The target was a YopX protein domain-containing protein from a Cyclobacteriaceae bacterium.

Target sequence: MTRIFKFKAWDITNKQLKRLGAVTLTKGELKLENHIILQFTGYVDKFGQEIYEDDILLSKGEERSRVVWSEEHNSWRLEQNGELVTLTQVFTQTTMRLCNFYEQDI

Starting minibinder sequence: MKMEYDIKGDVITVTLYDDDGNYVSAILEKLDDEDFILTINESDGDDLFSDDDVNDVIQMAFDLMYEKGYILVKEKGKNKLKPISEVLN

All structures and binding outcomes described here were computed, and none was measured.

The first candidate, T39S, was neutral for predicted binding. Thr39, on the binder's fourth strand, only grazed target Ala22, and serine did the same. The missing methyl group apparently had little to do at the interface, and the starting design remained the current lead.

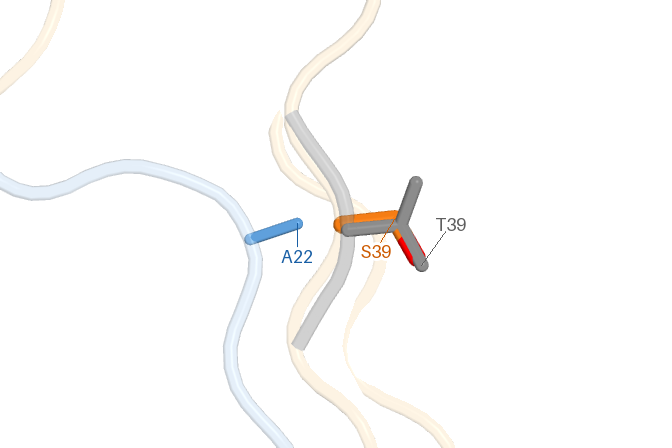
T39S beside target Ala22, with the old side chain in gray, the new one in orange and the target in blue. Only one of the repeated predictions is pictured each time, with dashes for its possible hydrogen bonds; the text follows the consensus of the predictions, so the two can differ.

K74R+K80V, when placed in the current lead, shifted predicted binding favorably. On the fifth strand, Arg74 kept the lysine's hydrogen bond to target Gln39, salt bridge with Glu53 and packing against Trp69, but no longer lay against Trp76. On the sixth strand, Val80 stayed against target Gly28 and gave up Glu29, while the backbone of binder Gly77 gained a hydrogen bond to target Glu71. Arginine's broad guanidinium group may have suited its polar partners, and valine generally favors strands, but neither swap was tested alone. Both were carried forward.

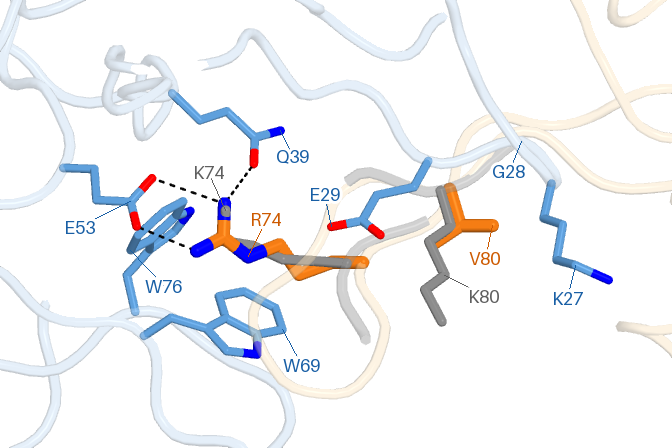
K74R+K80V with target Lys27, Gly28, Glu29, Gln39, Glu53, Trp69 and Trp76.

The computed effect of Y66E on binding was neutral. Neither tyrosine nor glutamate at this position on the binder's helix made a lasting contact with the target, and the swap was set aside.

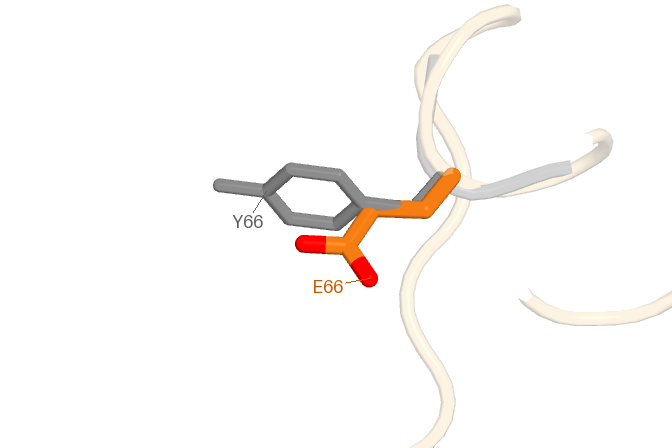
Y66E, with no target residue near enough to be drawn.

I'd call L72A+K76P a loser for predicted binding, by a wide margin. Binder Leu72 had rested against target Phe5 and Phe7, with its backbone hydrogen-bonded to Arg3. Lys76, in a binder loop, had met target Glu71 through packing and a backbone hydrogen bond. The candidate could not be placed reliably on the target, so its new contacts were unknown. Alanine may have removed needed hydrophobic bulk, or proline may have distorted the loop. Both swaps were discarded.

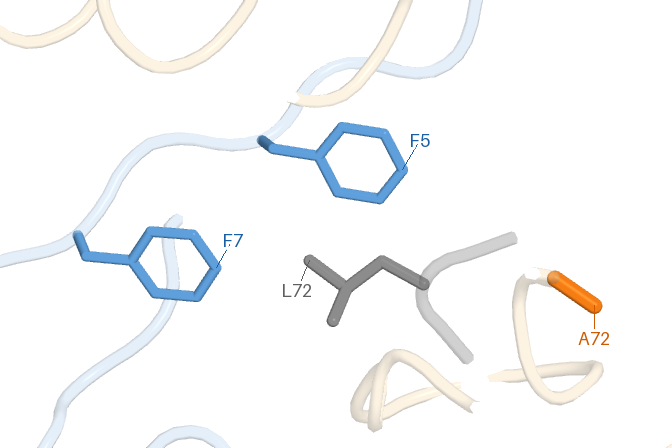
L72A laid onto the earlier design's pose, with target Phe5 and Phe7.

Placing I37W in the current lead shifted modelled binding unfavorably. Ile37, on the fourth strand, merely brushed target Val23 and Thr24, and the much larger tryptophan achieved no more. The contacts did not explain the loss, and isoleucine stayed.

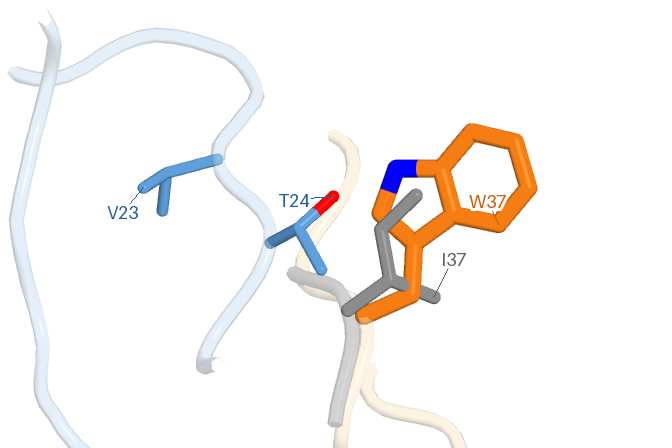
I37W beside target Val23 and Thr24.

The effect of S50T on predicted binding was neutral. This binder loop position lay at the fringe of target Arg19 with either side chain, so the added methyl group seemed to find nothing to engage. Serine was retained.

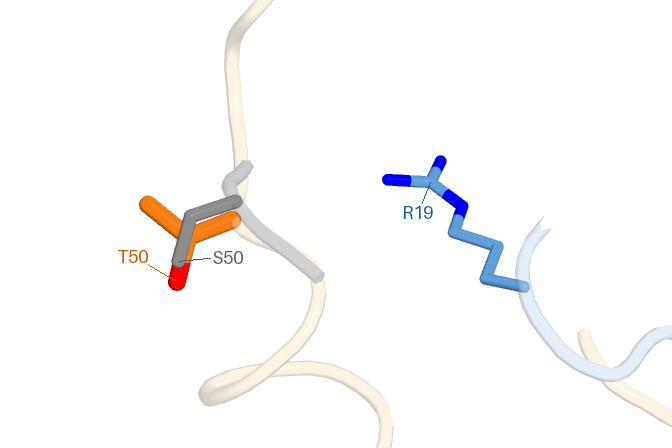
S50T beside target Arg19.

D63S+V80K counted as neutral for predicted binding. On the helix, Asp63 had skimmed target Phe5, and serine skimmed both Phe5 and Arg3. The restored Lys80 regained target Glu29. Elsewhere, binder Asp51 and Phe62 gained packing against target Arg19 and Leu25, respectively, while binder Phe49 lost its backbone hydrogen bond to Arg19 and Asp52 its salt bridge with target Lys6. That Val80 could be reversed without evident cost hinted that Arg74 had supplied the earlier gain, although D63S clouded the comparison. The current lead was unchanged.

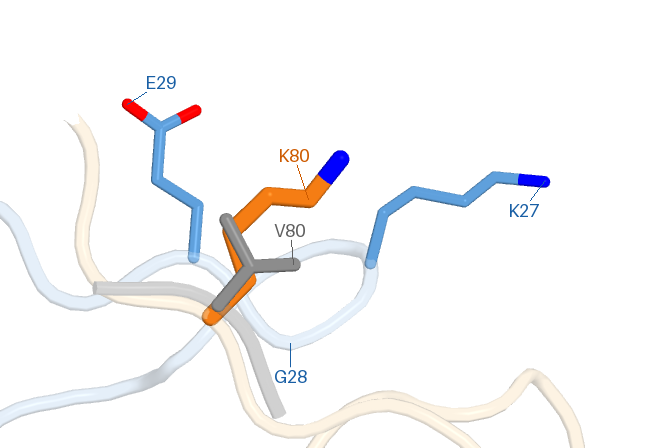
V80K with target Lys27, Gly28 and Glu29.

V14A left expected binding where it was. Neither residue at this position on the binder's second strand engaged the target consistently, and the swap was not kept.

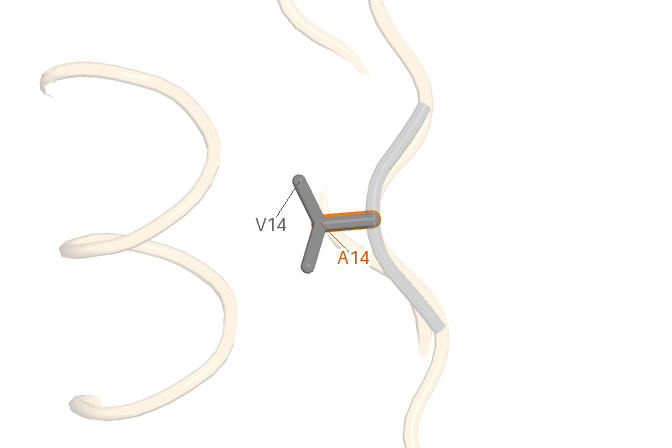
V14A, with no target residue close enough to show.

The predicted effect of L72M on binding was positive. Leucine on the fifth strand had packed against target Phe5 and Phe7, whereas methionine lay against Phe5 and Leu30 and lacked the backbone hydrogen bond to Arg3. Binder Asp51 settled against target Arg19, and binder Tyr66 against Arg3. Polar links from binder Phe49, Asp52 and Asn55 to target Arg19, Lys6 and Phe7, respectively, disappeared. A gain despite those losses suggested that the flexible, unbranched methionine fitted this hydrophobic patch better. Met72 joined Arg74 and Val80 in the current lead.

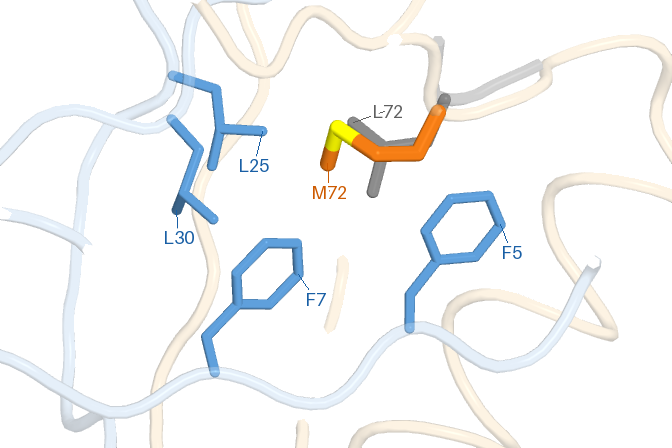
L72M among target Phe5, Phe7, Leu25 and Leu30.

I'd call Q59D+R74F a loser for modelled binding. On the helix, Asp59 preserved the packing against target Ile4 and Phe5 and the hydrogen bond to the Phe5 backbone, but lost the bond to the Arg3 backbone. Phe74 lay against target Trp69 and Trp76, at the price of arginine's hydrogen bond to Gln39 and salt bridge with Glu53. Among other shifts, binder Met72 left target Leu30. Aromatic packing was plausibly a poor exchange for the polar contacts at position 74, though the aspartate could have shared the blame. Neither swap was adopted.

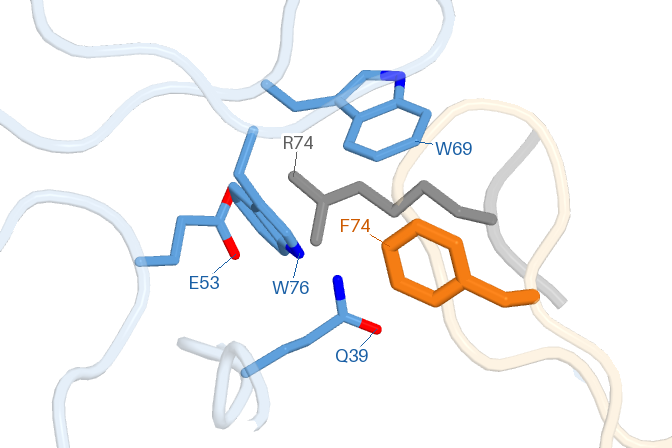
R74F with target Gln39, Glu53, Trp69 and Trp76.

E34W, when placed in the current lead, moved predicted binding unfavorably. Glu34, on the fourth strand, had packed against target Lys27 and paired its backbone with Gly28. Tryptophan made backbone hydrogen bonds with both but lost the packing. An acidic side chain was probably a better neighbor for the lysine than a bulky indole, and glutamate stayed.

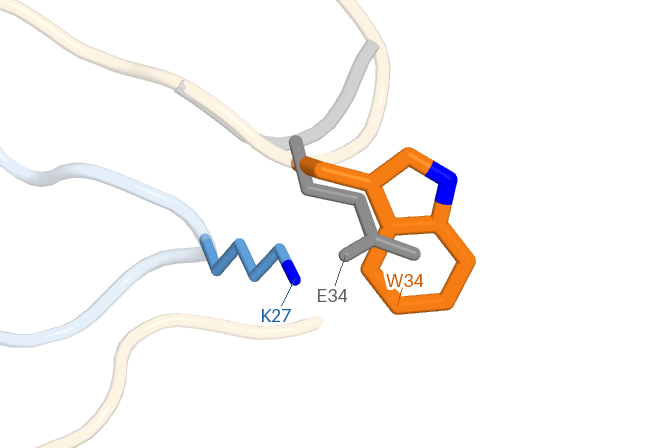
E34W beside target Lys27.

The computed effect of F36Y+V73L on binding was negative. Tyr36 kept the fourth strand's backbone pairing and packing with target Leu25 but lost phenylalanine's contact with Gly28. Binder position 73 had no persistent target contact before or after. Binder Met72 also parted from target Leu30, although Asp52, Asn55 and Phe62 on the helix gained contacts. The added hydroxyl may have displaced the ring, but an indirect effect of Leu73 could not be excluded. The pair was dropped.

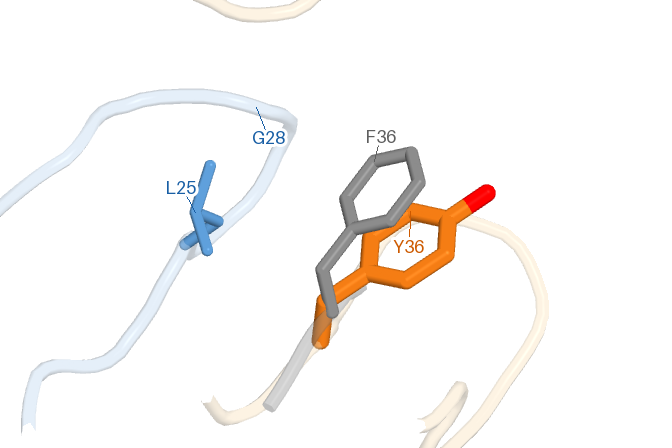
F36Y with target Leu25 and Gly28.

L38F+E42D was a heavy loser for predicted binding. Both swaps lay on the fourth strand. Phe38 retained leucine's backbone pairing and packing with target Val23 and also reached Leu20. Asp42, a methylene shorter than glutamate, lost the salt bridge with target Arg19. Binder Asp51 came away from that arginine too, and binder Leu81 stopped packing against target Gly28, while binder Lys78 gained a salt bridge with target Glu29. A loosened hold on Arg19 was a likely cause, and crowding by the new ring a possible one. Neither swap was kept.

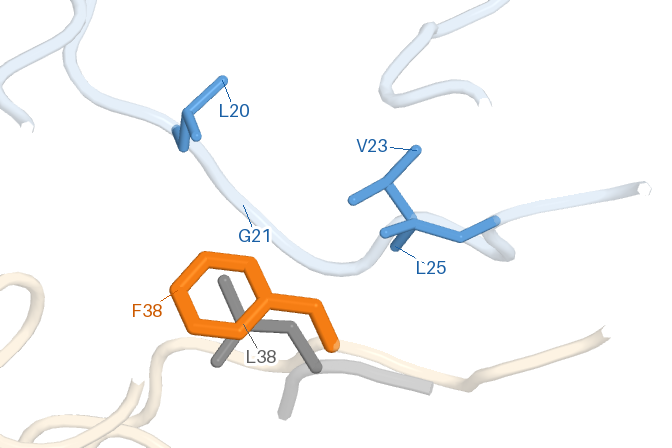
L38F with target Leu20, Gly21, Val23 and Leu25.

Introducing D56P left modelled binding about where it was. Asp56 on the helix had only glanced off target Lys6, and proline made no lasting contact. Binder Asp52 also ceased to sit near the like-charged target Glu50, which may have offset any cost of proline in a helix. The current lead stood.

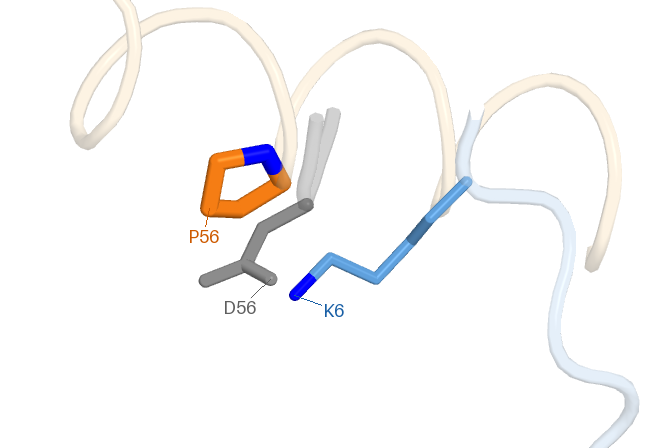
D56P beside target Lys6.

The effect of N79Y on predicted binding was negative. Asn79, on the sixth strand, had packed against target Phe7 and paired its backbone with Leu30. Tyrosine touched Phe7 and Gln39 but lost that pairing, and binder Arg74 lost its hydrogen bond to Gln39. The larger ring seemed to intrude on an established polar network, and asparagine was retained.

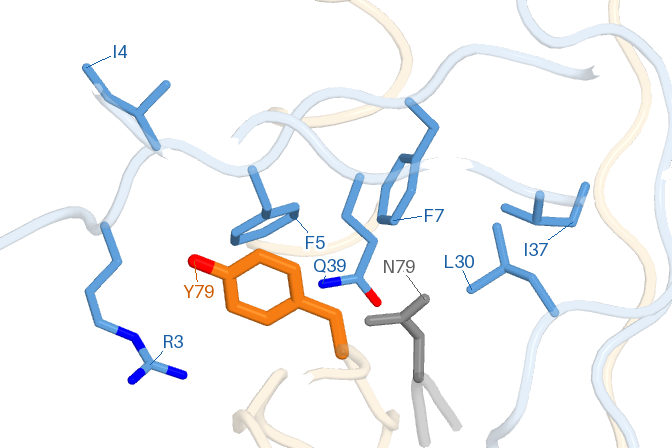
N79Y with nearby target residues, including Phe7, Leu30, Ile37 and Gln39.

I'd call E67R+K78I neutral for expected binding. On the helix, Glu67 had scarcely reached target Arg3, and arginine found no regular partner. On the sixth strand, Ile78 kept lysine's packing against target Glu29 and added Lys31. Meanwhile, binder Gln59 lost its hydrogen bonds to the target backbone but gained packing against Lys6, and binder Met72 exchanged target Leu30 for Phe7. The changes apparently balanced, and the pair was not carried forward.

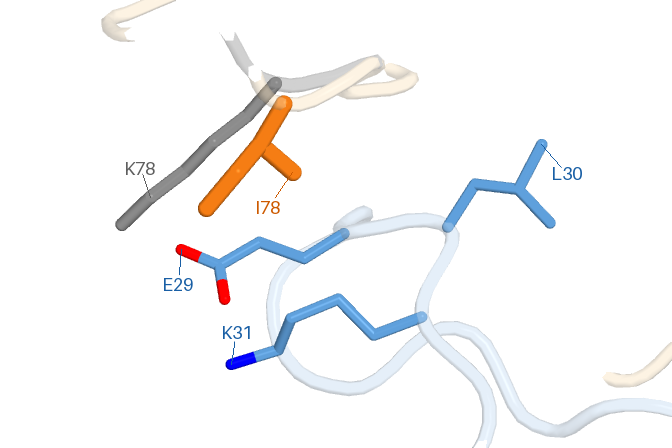
K78I with target Glu29, Leu30 and Lys31.

Q59S, when placed in the current lead, shifted predicted binding favorably. Serine kept the hydrogen bond to the backbone of target Phe5 and the packing against that residue, while giving up glutamine's contacts with Arg3 and Ile4. Further along the helix, Phe62 gained packing against target Phe7 and Leu20, and Asp63 against Phe5. Binder Met72 lost target Leu30, and binder Lys76 its backbone hydrogen bond to target Glu71. The smaller side chain may have let the helix settle more closely onto the hydrophobic surface. Aspartate had also been shorter than glutamine, but it carried a charge and had been tested only alongside R74F. Ser59 entered the current lead.

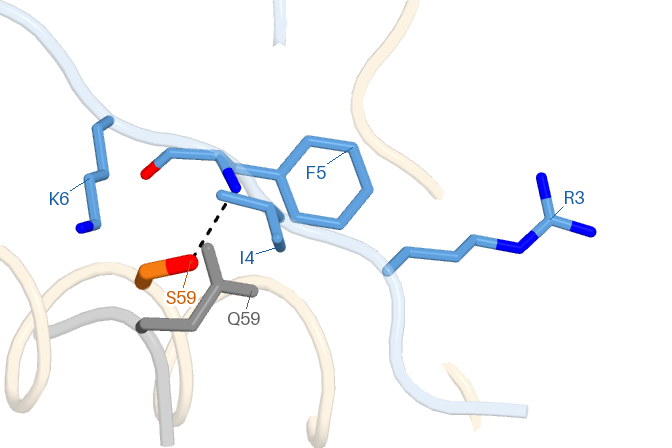
Q59S with target Arg3, Ile4, Phe5 and Lys6.

The computed effect of Y66E, tried again in this background, was negative. As before, neither side chain held a steady contact with the target. Binder Ser59 lost its packing against target Phe5, although binder Leu38 reached target Leu20 and binder Asn55 gained hydrogen bonds to target Tyr52 and the Phe7 backbone. A shift of the helix was possible, but the contacts gave no firm explanation. A swap tolerated before Met72 and Ser59 arrived now carried a cost, and Tyr66 stayed.

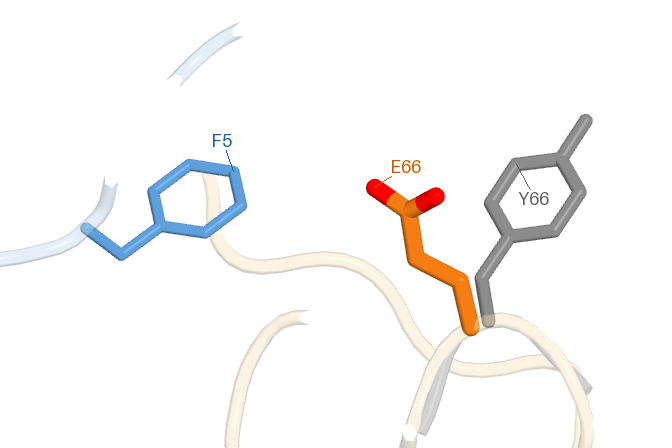
Y66E with target Phe5.

The best design overall combined Q59S+L72M+R74's parent swap K74R with K80V. Its predicted binding was far better than that of the starting design, and its interface was modelled with confidence.

Final minibinder sequence: MKMEYDIKGDVITVTLYDDDGNYVSAILEKLDDEDFILTINESDGDDLFSDDDVNDVISMAFDLMYEKGYIMVREKGKNVLKPISEVLN

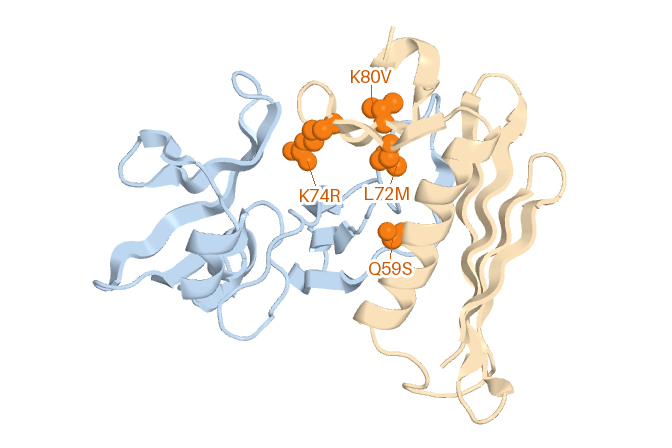
The whole final complex, with the target in pale blue, the binder in pale orange and the side chains that differ from the start as orange spheres.

Taken together, the predictions favored a binder that paired its backbone with the target stretch from Val23 to Leu30, through Glu34, Phe36 and Leu38 on one strand and Asn79 and Leu81 on another. They also favored hydrophobic cover for target Phe5, Phe7 and Leu20, supplied by binder Ile58, Phe62 and a flexible Met72, with a small hydrogen-bonding serine at position 59. Long charged side chains completed the preferred interface: binder Arg74 reached target Gln39 and Glu53, while binder Glu42, joined by Asp51, held target Arg19.

The predictions disfavored large aromatic replacements at binder positions 34, 37 and 79, and glutamate at 66 in the final background. Paired swaps, in which blame could not be assigned, also warned against L72A+K76P and L38F+E42D most strongly, and against Q59D+R74F and F36Y+V73L. Binder positions 14, 39, 50 and 56 tolerated the swaps tried but offered no predicted gain. The favored course was to preserve the strand pairing and the charged anchors while adjusting side-chain size and flexibility around target Phe5.